The target is a putative restriction endonuclease domain-containing protein from Methylobacteriaceae.

Target sequence: MLPGGLCVPIDTQTAFEPDALVYCGERLAPDAITVPEPIIVIEVISPSTKQVDIGAKLLGYFRLPSLQHYLILDTERRTVIHHRRSTGDLIETRIAASGDLSLDPPGLTLAVASLFAEP

Starting antibody Fv, numbered sequentially along each chain: VH: QVQLVQSGAEVKKPGSSVKVSCKASGGSISRFRIGWVRQAPGQGLEWVGSVTPIFGSTNYARKFQGRVTITADKSSNIAYMELTSLRFEDTAVYYCARIRYTFSQYPIYFKSYYMDVWGQGTTVTVSS VL: QSALTQPPSASGSPGQSVTISCTGTYNGNPGYPTISWYQQHAGKVPKLMIFEDSKRPSGVPDRFSGSKSGNTASLTVSGLQAEDEADYYCSSYVFLRKSIVFGGGTKLTVL

Computed backbone of the complex, before any changes:
């Protein structure tokens, strides 16, 4: 049973609904409503609109200790904004239009071109 | 077992608005996403948009962006689709449906959706 | 236009098998989701026949089967019966558009 979409709770008042995620552990049940400890979160944004939610989501997602990577797919520019957890309280940000993204942990490699393939 | 019952047929003039209701029974709409699909006479199925009632979030097909508003009232267990600035081309049967999700691949969980319970449809006719 | 392409019609005789294609599905793309199929009899609401490429909901006869290979999904109806005469739509979710899309539909005629 889908309760309206898969969400990532941040605190008792805040949850986000990412477009894709990676979770370490057993395969999610089809009726799961939350993923409390994602490792990677991916969101797709409209390129013609404001970026108002990106800052709040960046702060919110990285409050989760499990989260290592937050990817923002800009469909207009066909670029990936890759935020990754670094040492201390730092978040490293890179912008990629081509090549591969190294997502470690958990040890995934994603080709930027494959993220933007369309039917 | 979830059932979706829609409001009755509507006849509207061009430039006006229509608001179609979709009442769920046998389950709470807080537990699933509601989608809207339309079908013009003699034509195929066309996606309109959806609402996720528990979060109030919506997604609209590009064609309808700016003219459609999809909402849900969790207390009455009713979802709504309102289409404004009606045109003759908006004449269609409008269906609501319960959206279920599935995963496209492991270990990356890309959400994918299908519709397993459908309302009976609401005929909206736009004529002068 | 739909990004999913179906033949406009298909036909078969009772007892035969008919396969309806749905082209434009990308196999192996991490962002490409699963295919579902809907049956719609004339004047009736659509009914889910296949989800997750090949799974049948409870109550759908096993003579309906789905598959996906490469860029093409297929719905096969075996042991064709008169009641199978209907329109059939493939559907998918387009991740980058956050939208559901439908194929143009195939009218299946039982001869």
């Amino acid at each position: 049973m889908l309760p309206g979409g898969l969400c990532v709770p941040i605190d008792t008042q805040t949850a986000f609904e990412p477009d894709a995620l990676v979770y370490c552990g057993e395969r999610l049940a089809p009726d799961a409503i939350t993923v409390p400890e994602p490792i990677i979160v991916i969101e797709v944004i409209s390129p013609s609109t404001k970026q108002v939610d990106i800052g709040a989501k960046l702060l919110g997602y990285f409050r989760l200790p499990s989260l290592q990577h937050y990817l923002i797919l800009d469909t207009e520019r066909r670029t990936v904004i890759h935020h990754r957890r670094s040492t201390g309280d730092l978040i490293e940000t890179r912008i990629a239009a081509s090549g591969d993204l190294s997502l470690d942990p958990p040890g995934l490699t994603l080709a930027v071109a494959s993220l933007f393939a369309e039917p | 077992q979830v059932q979706l019952v829609q409001s009755g047929a509507e006849v509207k003039k061009p430039g006006s608005s229509v608001k179609v209701s979709c009442k769920a029974s046998g389950g709470s709409i807080s537990r699933f996403r509601i989608g809207w699909v339309r079908q013009a006479p003699g034509q195929g199925l066309e996606w309109v948009g959806s609402v996720t009632p528990i979060f109030g979030s919506t997604n609209y097909a590009r064609k309808f962006q700016g003219r459609v508003t999809i909402t849900a009232d969790k207390s009455s267990n009713i979802a709504y689709m309102e289409l404004t600035s009606l045109r003759f081309e908006d004449t269609a049967v409008y269906y609501c449906a319960r959206i279920r999700y599935t995963f496209s691949q492991y270990p990356i969980y890309f959400k994918s959706y299908y519709m397993d319970v459908w309302g009976q449809g609401t005929t909206v006719t736009v004529s002068s | 236009q739909s990004a999913l392409t179906q033949p406009p019609s298909a036909s078969g005789s009772p007892g035969q098998s008919v396969t309806i294609s749905c082209t434009g599905t990308y196999n192996g793309n991490p962002g490409y989701p699963t295919i579902s199929w809907y049956q719609q009899h004339a004047g009736k609401v659509p009914k889910l026949m296949i989800f997750e490429d090949s799974k049948r909901p409870s109550g759908v006869p096993d003579r309906f089967s789905g598959s996906k290979s490469g860029n093409t999904a297929s719905l096969t109806v075996s042991g064709l019966q008169a009641e199978d005469e209907a329109d059939y739509y493939c559907s998918s979710y387009v991740f980058l558009r956050k939208s559901i899309v439908f194929g143009g539909g195939t009218k299946l005629t039982v001869l």

All structures and binding effects here are computed from modelled interfaces, and none is measured.

Does the heavy-chain F32L/F110L mutant gain or lose affinity compared with the starting design?

Prediction: Neither; affinity is conserved. Heavy-chain F32 only grazes target P3 and G4, and leucine keeps no lasting contact. In CDR-H3, F110 rests against target A20, while L110 just brushes D19 and A20. The pose shifts, and new contacts, including a backbone hydrogen bond from heavy-chain P107 to target Y23, may offset the losses. The starting design remains the running best.

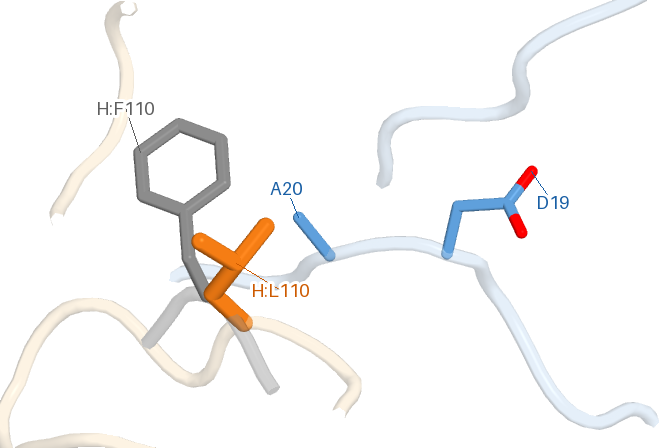
Heavy-chain F110L beside target D19 and A20, with the old side chain gray, the new one orange and target residues blue. In every panel, a dashed line is a polar contact in that particular model; only those that persist from model to model count as bonds in the text.

How does light-chain Y26F/K98E change affinity for the target?

Prediction: It probably lowers it. In CDR-L1, Y26 lies against target E118 and P119 and hydrogen-bonds to the E118 backbone. In CDR-L3, K98 forms a salt bridge with target D19 and hydrogen-bonds to the V44 backbone. The mutant has no reliable pose. Removing the tyrosine hydroxyl or placing an acid near D19 could each be costly, and this pair cannot separate the two.

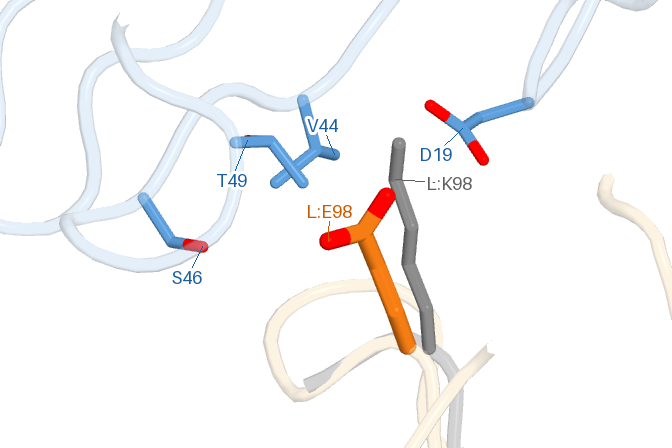
Light-chain K98E with target D19, V44, S46 and T49.

With light-chain K98D, does the binder become less sticky toward the target?

Prediction: Yes, less sticky. The model again cannot place the binder with confidence, so changing this lysine alone is enough to do harm. Aspartate probably repels target D19, and it cannot replace the lysine's side-chain hydrogen bond donor or its long reach along target V44.

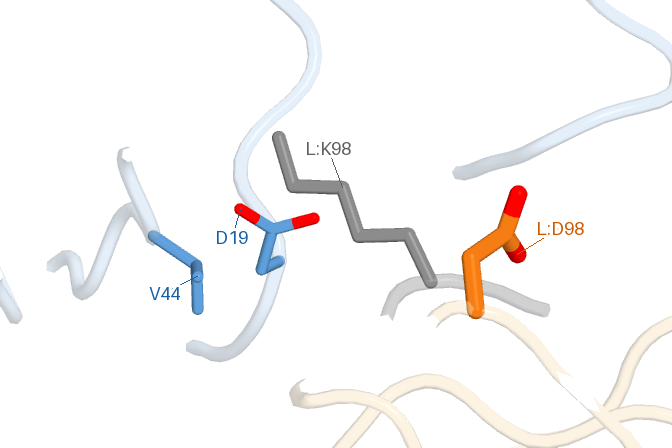
Light-chain K98D with target D19 and V44.

Suppose heavy-chain Y101R is present. Does the antibody become a poorer binder?

Prediction: No, a better one. In CDR-H3, Y101 hydrogen-bonds to the backbone of target A32, whereas arginine lies against target G4 and G5. Glycines leave the backbone exposed, which may suit a long, flexible, polar side chain. Elsewhere, heavy-chain K111 trades its hydrogen bond to target P18 for a salt bridge with D19, and light-chain T25 meets target P119. This mutant becomes the running best.

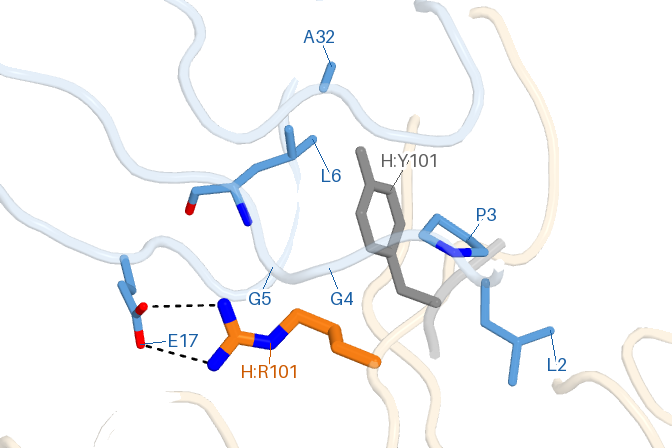
Heavy-chain Y101R with target L2 through L6, E17 and A32.

Does light-chain K98S help, hurt or make no difference?

Prediction: It hurts, and no dependable pose emerges. Serine is uncharged, so repulsion cannot be the whole explanation at this position. The likelier common cause is loss of the lysine itself, which both pairs with target D19 and reaches the V44 backbone.

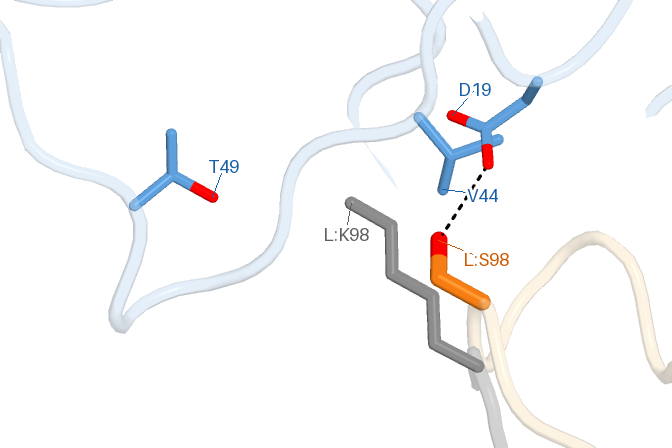
Light-chain K98S with target D19, V44 and T49.

Is heavy-chain Y106D a gain or a loss for binding?

Prediction: Neither one. This CDR-H3 tyrosine leans on target R27. Aspartate might seem a natural partner for arginine, but it forms no lasting contact with the target. Neighboring contacts rearrange, with heavy-chain F103 moving from target L6 to P30. The tyrosine's contact appears dispensable, and the running best is unchanged.

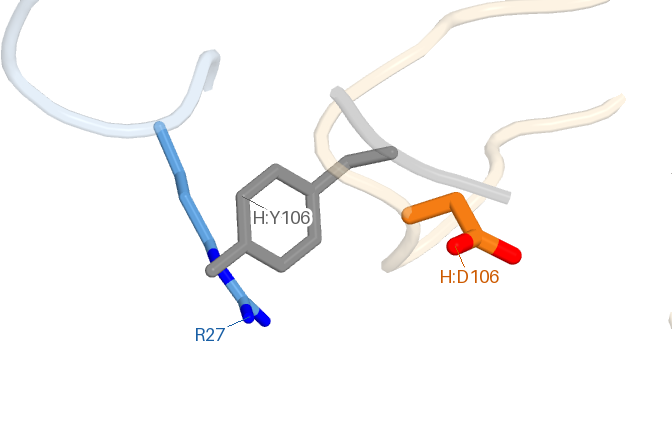
Heavy-chain Y106D with target R27.

Does heavy-chain P107L/I108S gain or lose affinity compared with the running best?

Prediction: It loses affinity. In CDR-H3, P107 skims target L21 and V22, and I108 sits against target V22 and L108. The new leucine reaches target C24, but serine only brushes L21 through Y23. The pose shifts, and despite new contacts elsewhere, heavy-chain K111 loses its salt bridge and backbone hydrogen bond to target D19. Removing proline may loosen the loop, or serine may suit the hydrophobic patch poorly.

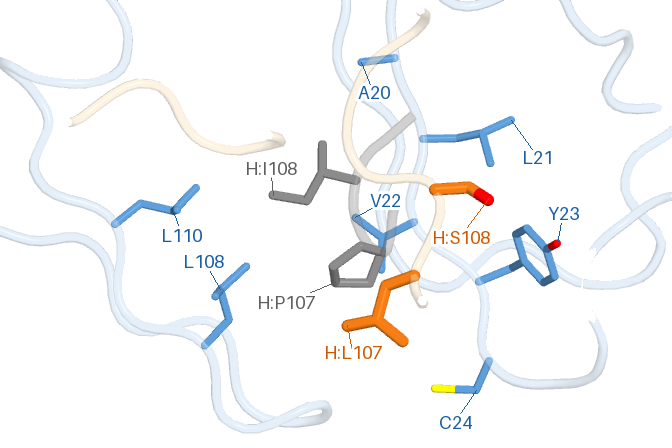
Heavy-chain P107L/I108S with target A20 through C24, L108 and L110.

How does heavy-chain I108A affect affinity?

Prediction: It probably leaves it unchanged. Alanine gives up the isoleucine's packing and makes only glancing contact with target L21 and V22. New hydrogen bonds from heavy-chain Y106 and P107 to the target backbone at G25 and Y23 may compensate. Lost bulk at this position is therefore unlikely to explain the previous mutant's decline by itself.

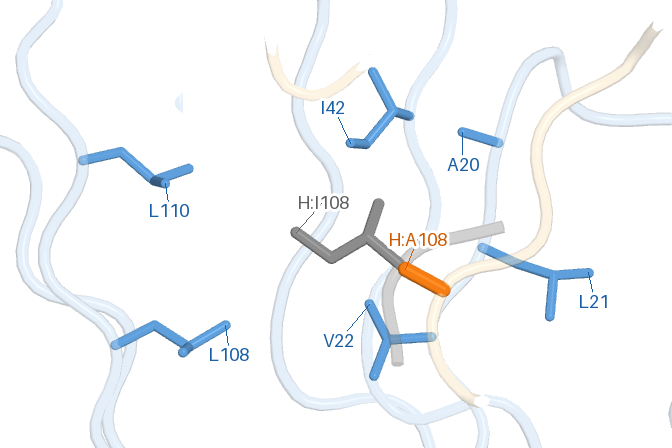
Heavy-chain I108A with target A20, L21, V22, I42, L108 and L110.

Does heavy-chain I108F make the binder less sticky?

Prediction: No, it is about equally sticky. Phenylalanine covers target V22 and L108 just as isoleucine does, and heavy-chain Y106 gains hydrogen bonds to the backbone of target C24 and G25, without net benefit. This patch seems to accept small and large nonpolar side chains alike. The running best keeps its isoleucine.

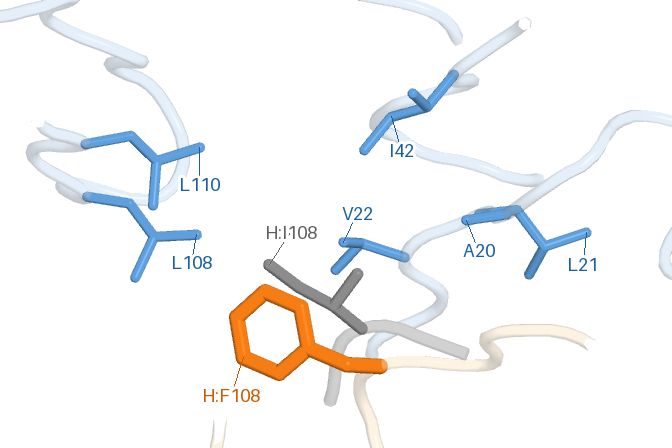
Heavy-chain I108F with target A20, L21, V22, I42, L108 and L110.

Suppose the binder carries heavy-chain Y106I. Does it bind more poorly?

Prediction: No, about as well as before. Isoleucine only grazes target R27, where tyrosine makes fuller contact. With an acidic and a hydrophobic replacement both tolerated, this position seems to contribute little, and the running best stands.

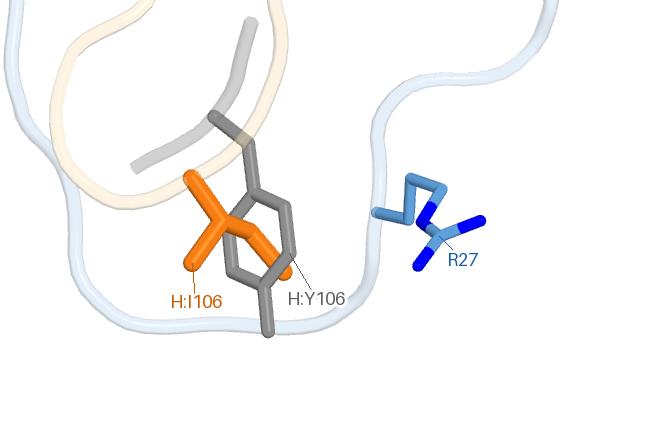
Heavy-chain Y106I with target R27.

Is light-chain F95K helpful, harmful or neutral?

Prediction: Harmful, by a large margin. This CDR-L3 phenylalanine presses against target D19 and V44, and the lysine mutant yields no trustworthy pose. Although a positive charge near D19 looks attractive, light-chain K98 and heavy-chain K111 already pair with that acid. The site probably needs the ring's broad nonpolar surface instead.

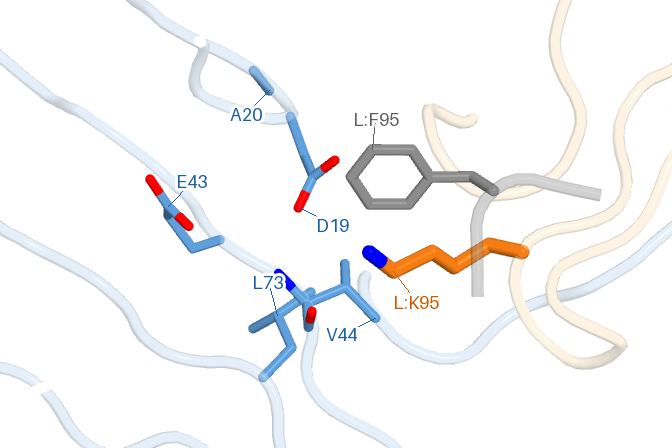
Light-chain F95K, laid onto the earlier design's pose, with target D19, A20, E43, V44 and L73.

Would light-chain F95R be a gain or a loss for binding?

Prediction: A large loss, again with an uncertain pose. Arginine has a flat end group, but that group is charged and costly to shield from water. Both basic replacements support the inference that hydrophobic contact against target V44 matters here.

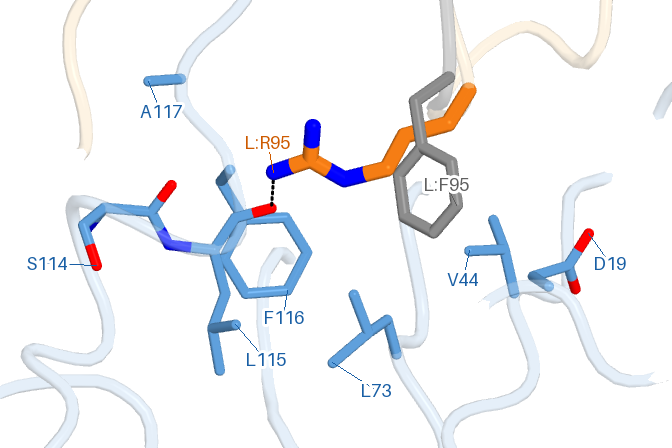
Light-chain F95R with target D19, V44, L73 and S114 through A117.

Does heavy-chain T52F/Y106V gain or lose affinity relative to the running best?

Prediction: It gains affinity. In CDR-H2, T52 makes no lasting target contact, while phenylalanine reaches target G4, G5 and E17, plausibly laying its ring over the exposed glycine backbone. Heavy-chain V106 just brushes target R27, and heavy-chain F55 and F103 pick up target C7 and L28, respectively. The earlier tolerance at position 106 makes F52 the likelier contributor, though neither substitution is tested alone. Both enter the running best.

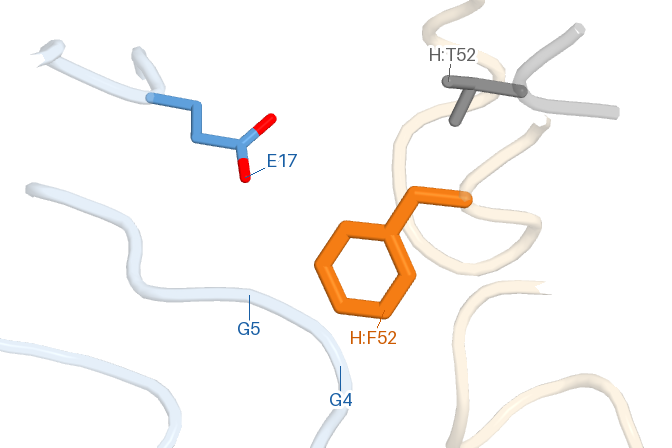
Heavy-chain T52F with target G4, G5 and E17.

What does heavy-chain Y113L do to affinity?

Prediction: It probably lowers it. This CDR-H3 tyrosine touches target G4 and E17 only lightly, and leucine loses that contact. Heavy-chain F52, R100 and F103 also let go of target G5, L2 and L28, respectively. The tyrosine may therefore support the surrounding loops, a role its own sparse contacts would not reveal.

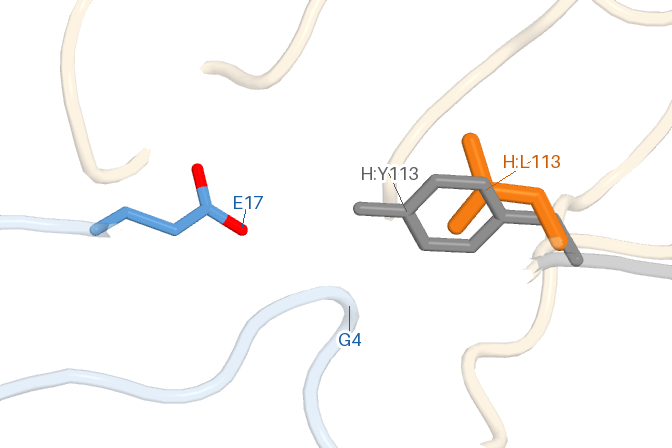
Heavy-chain Y113L with target G4 and E17.

With heavy-chain F52I/Y109M, does the binder become less sticky?

Prediction: Yes, less sticky. Isoleucine keeps none of the ring's contacts with target G4, G5 and E17. In CDR-H3, methionine preserves the backbone hydrogen bond to target L21 and the packing on L21 and Y23, but loses L28. The salt bridge from heavy-chain R33 to target E17 also disappears. The result fits a useful ring at position 52, although either substitution could be responsible.

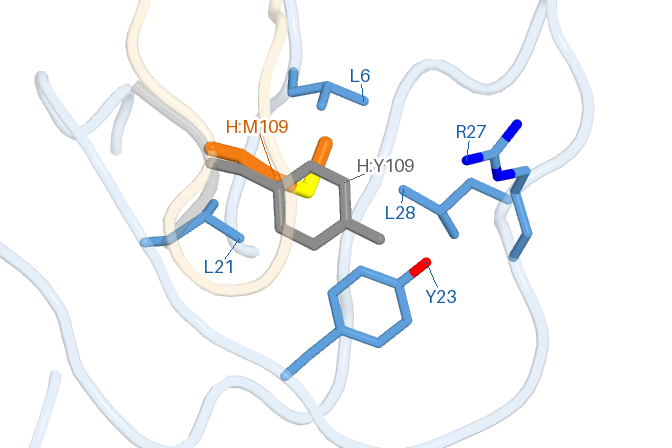
Heavy-chain Y109M with target L6, L21, Y23, R27 and L28.

Suppose heavy-chain R100Q/K111R is introduced. Is the antibody a poorer binder?

Prediction: No, a far better one. Both positions lie in CDR-H3. Q100 keeps the arginine's packing on target L2 and adds a hydrogen bond to its backbone. R111 retains the lysine's salt bridge and backbone pairing with target D19, and exchanges the E17 salt bridge for hydrogen bonds to the backbone of E17 and P18. Arginine's branched end can donate in several directions, which may suit this acidic stretch. Heavy-chain P107 also pairs with the target Y23 backbone. The credit cannot be divided between the substitutions, and both are carried forward.

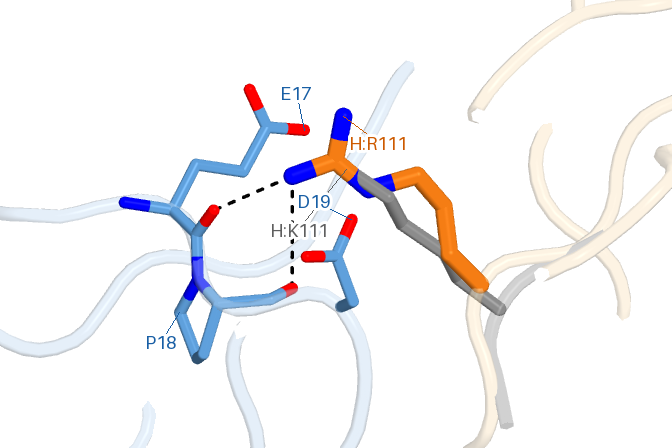
Heavy-chain K111R with target E17, P18 and D19.

The best design overall carries heavy-chain T52F/R100Q/Y101R/Y106V/K111R with an unchanged light chain. It has a confidently modelled interface and is predicted to bind far better than the start.

Final sequence: VH: QVQLVQSGAEVKKPGSSVKVSCKASGGSISRFRIGWVRQAPGQGLEWVGSVFPIFGSTNYARKFQGRVTITADKSSNIAYMELTSLRFEDTAVYYCARIQRTFSQVPIYFRSYYMDVWGQGTTVTVSS VL: QSALTQPPSASGSPGQSVTISCTGTYNGNPGYPTISWYQQHAGKVPKLMIFEDSKRPSGVPDRFSGSKSGNTASLTVSGLQAEDEADYYCSSYVFLRKSIVFGGGTKLTVL

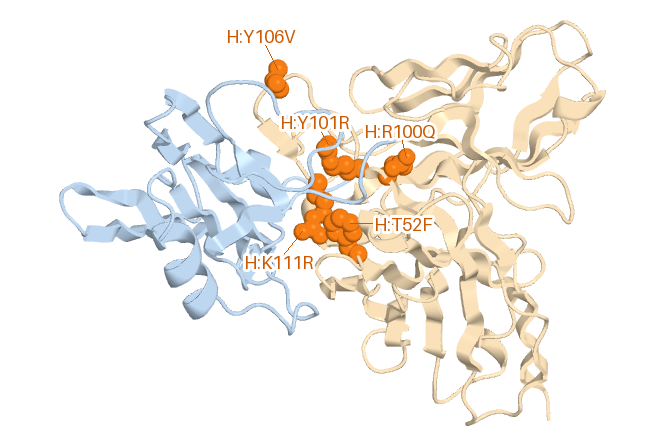
The final complex, with the target pale blue, the binder pale orange and the substituted side chains as orange spheres.

The predictions favor a binder centered on target E17 through Y23, where heavy-chain P107, Y109 and R111 pair with the backbone. Around target D19 and V44, they favor long basic side chains at light-chain 98 and heavy-chain 111, alongside the nonpolar ring of light-chain F95. At the target's N-terminal stretch, they favor an aromatic ring at heavy-chain 52 and backbone hydrogen bonding from heavy-chain Q100 and R101, although F52, Q100 and R111 each arrive with another substitution. Heavy-chain 106 is permissive, and heavy-chain 108 accepts nonpolar residues of varied size. The changes to avoid are acidic or short residues at light-chain 98, basic residues at light-chain 95, leucine in place of heavy-chain Y113, and the heavy-chain pairs P107L/I108S and F52I/Y109M.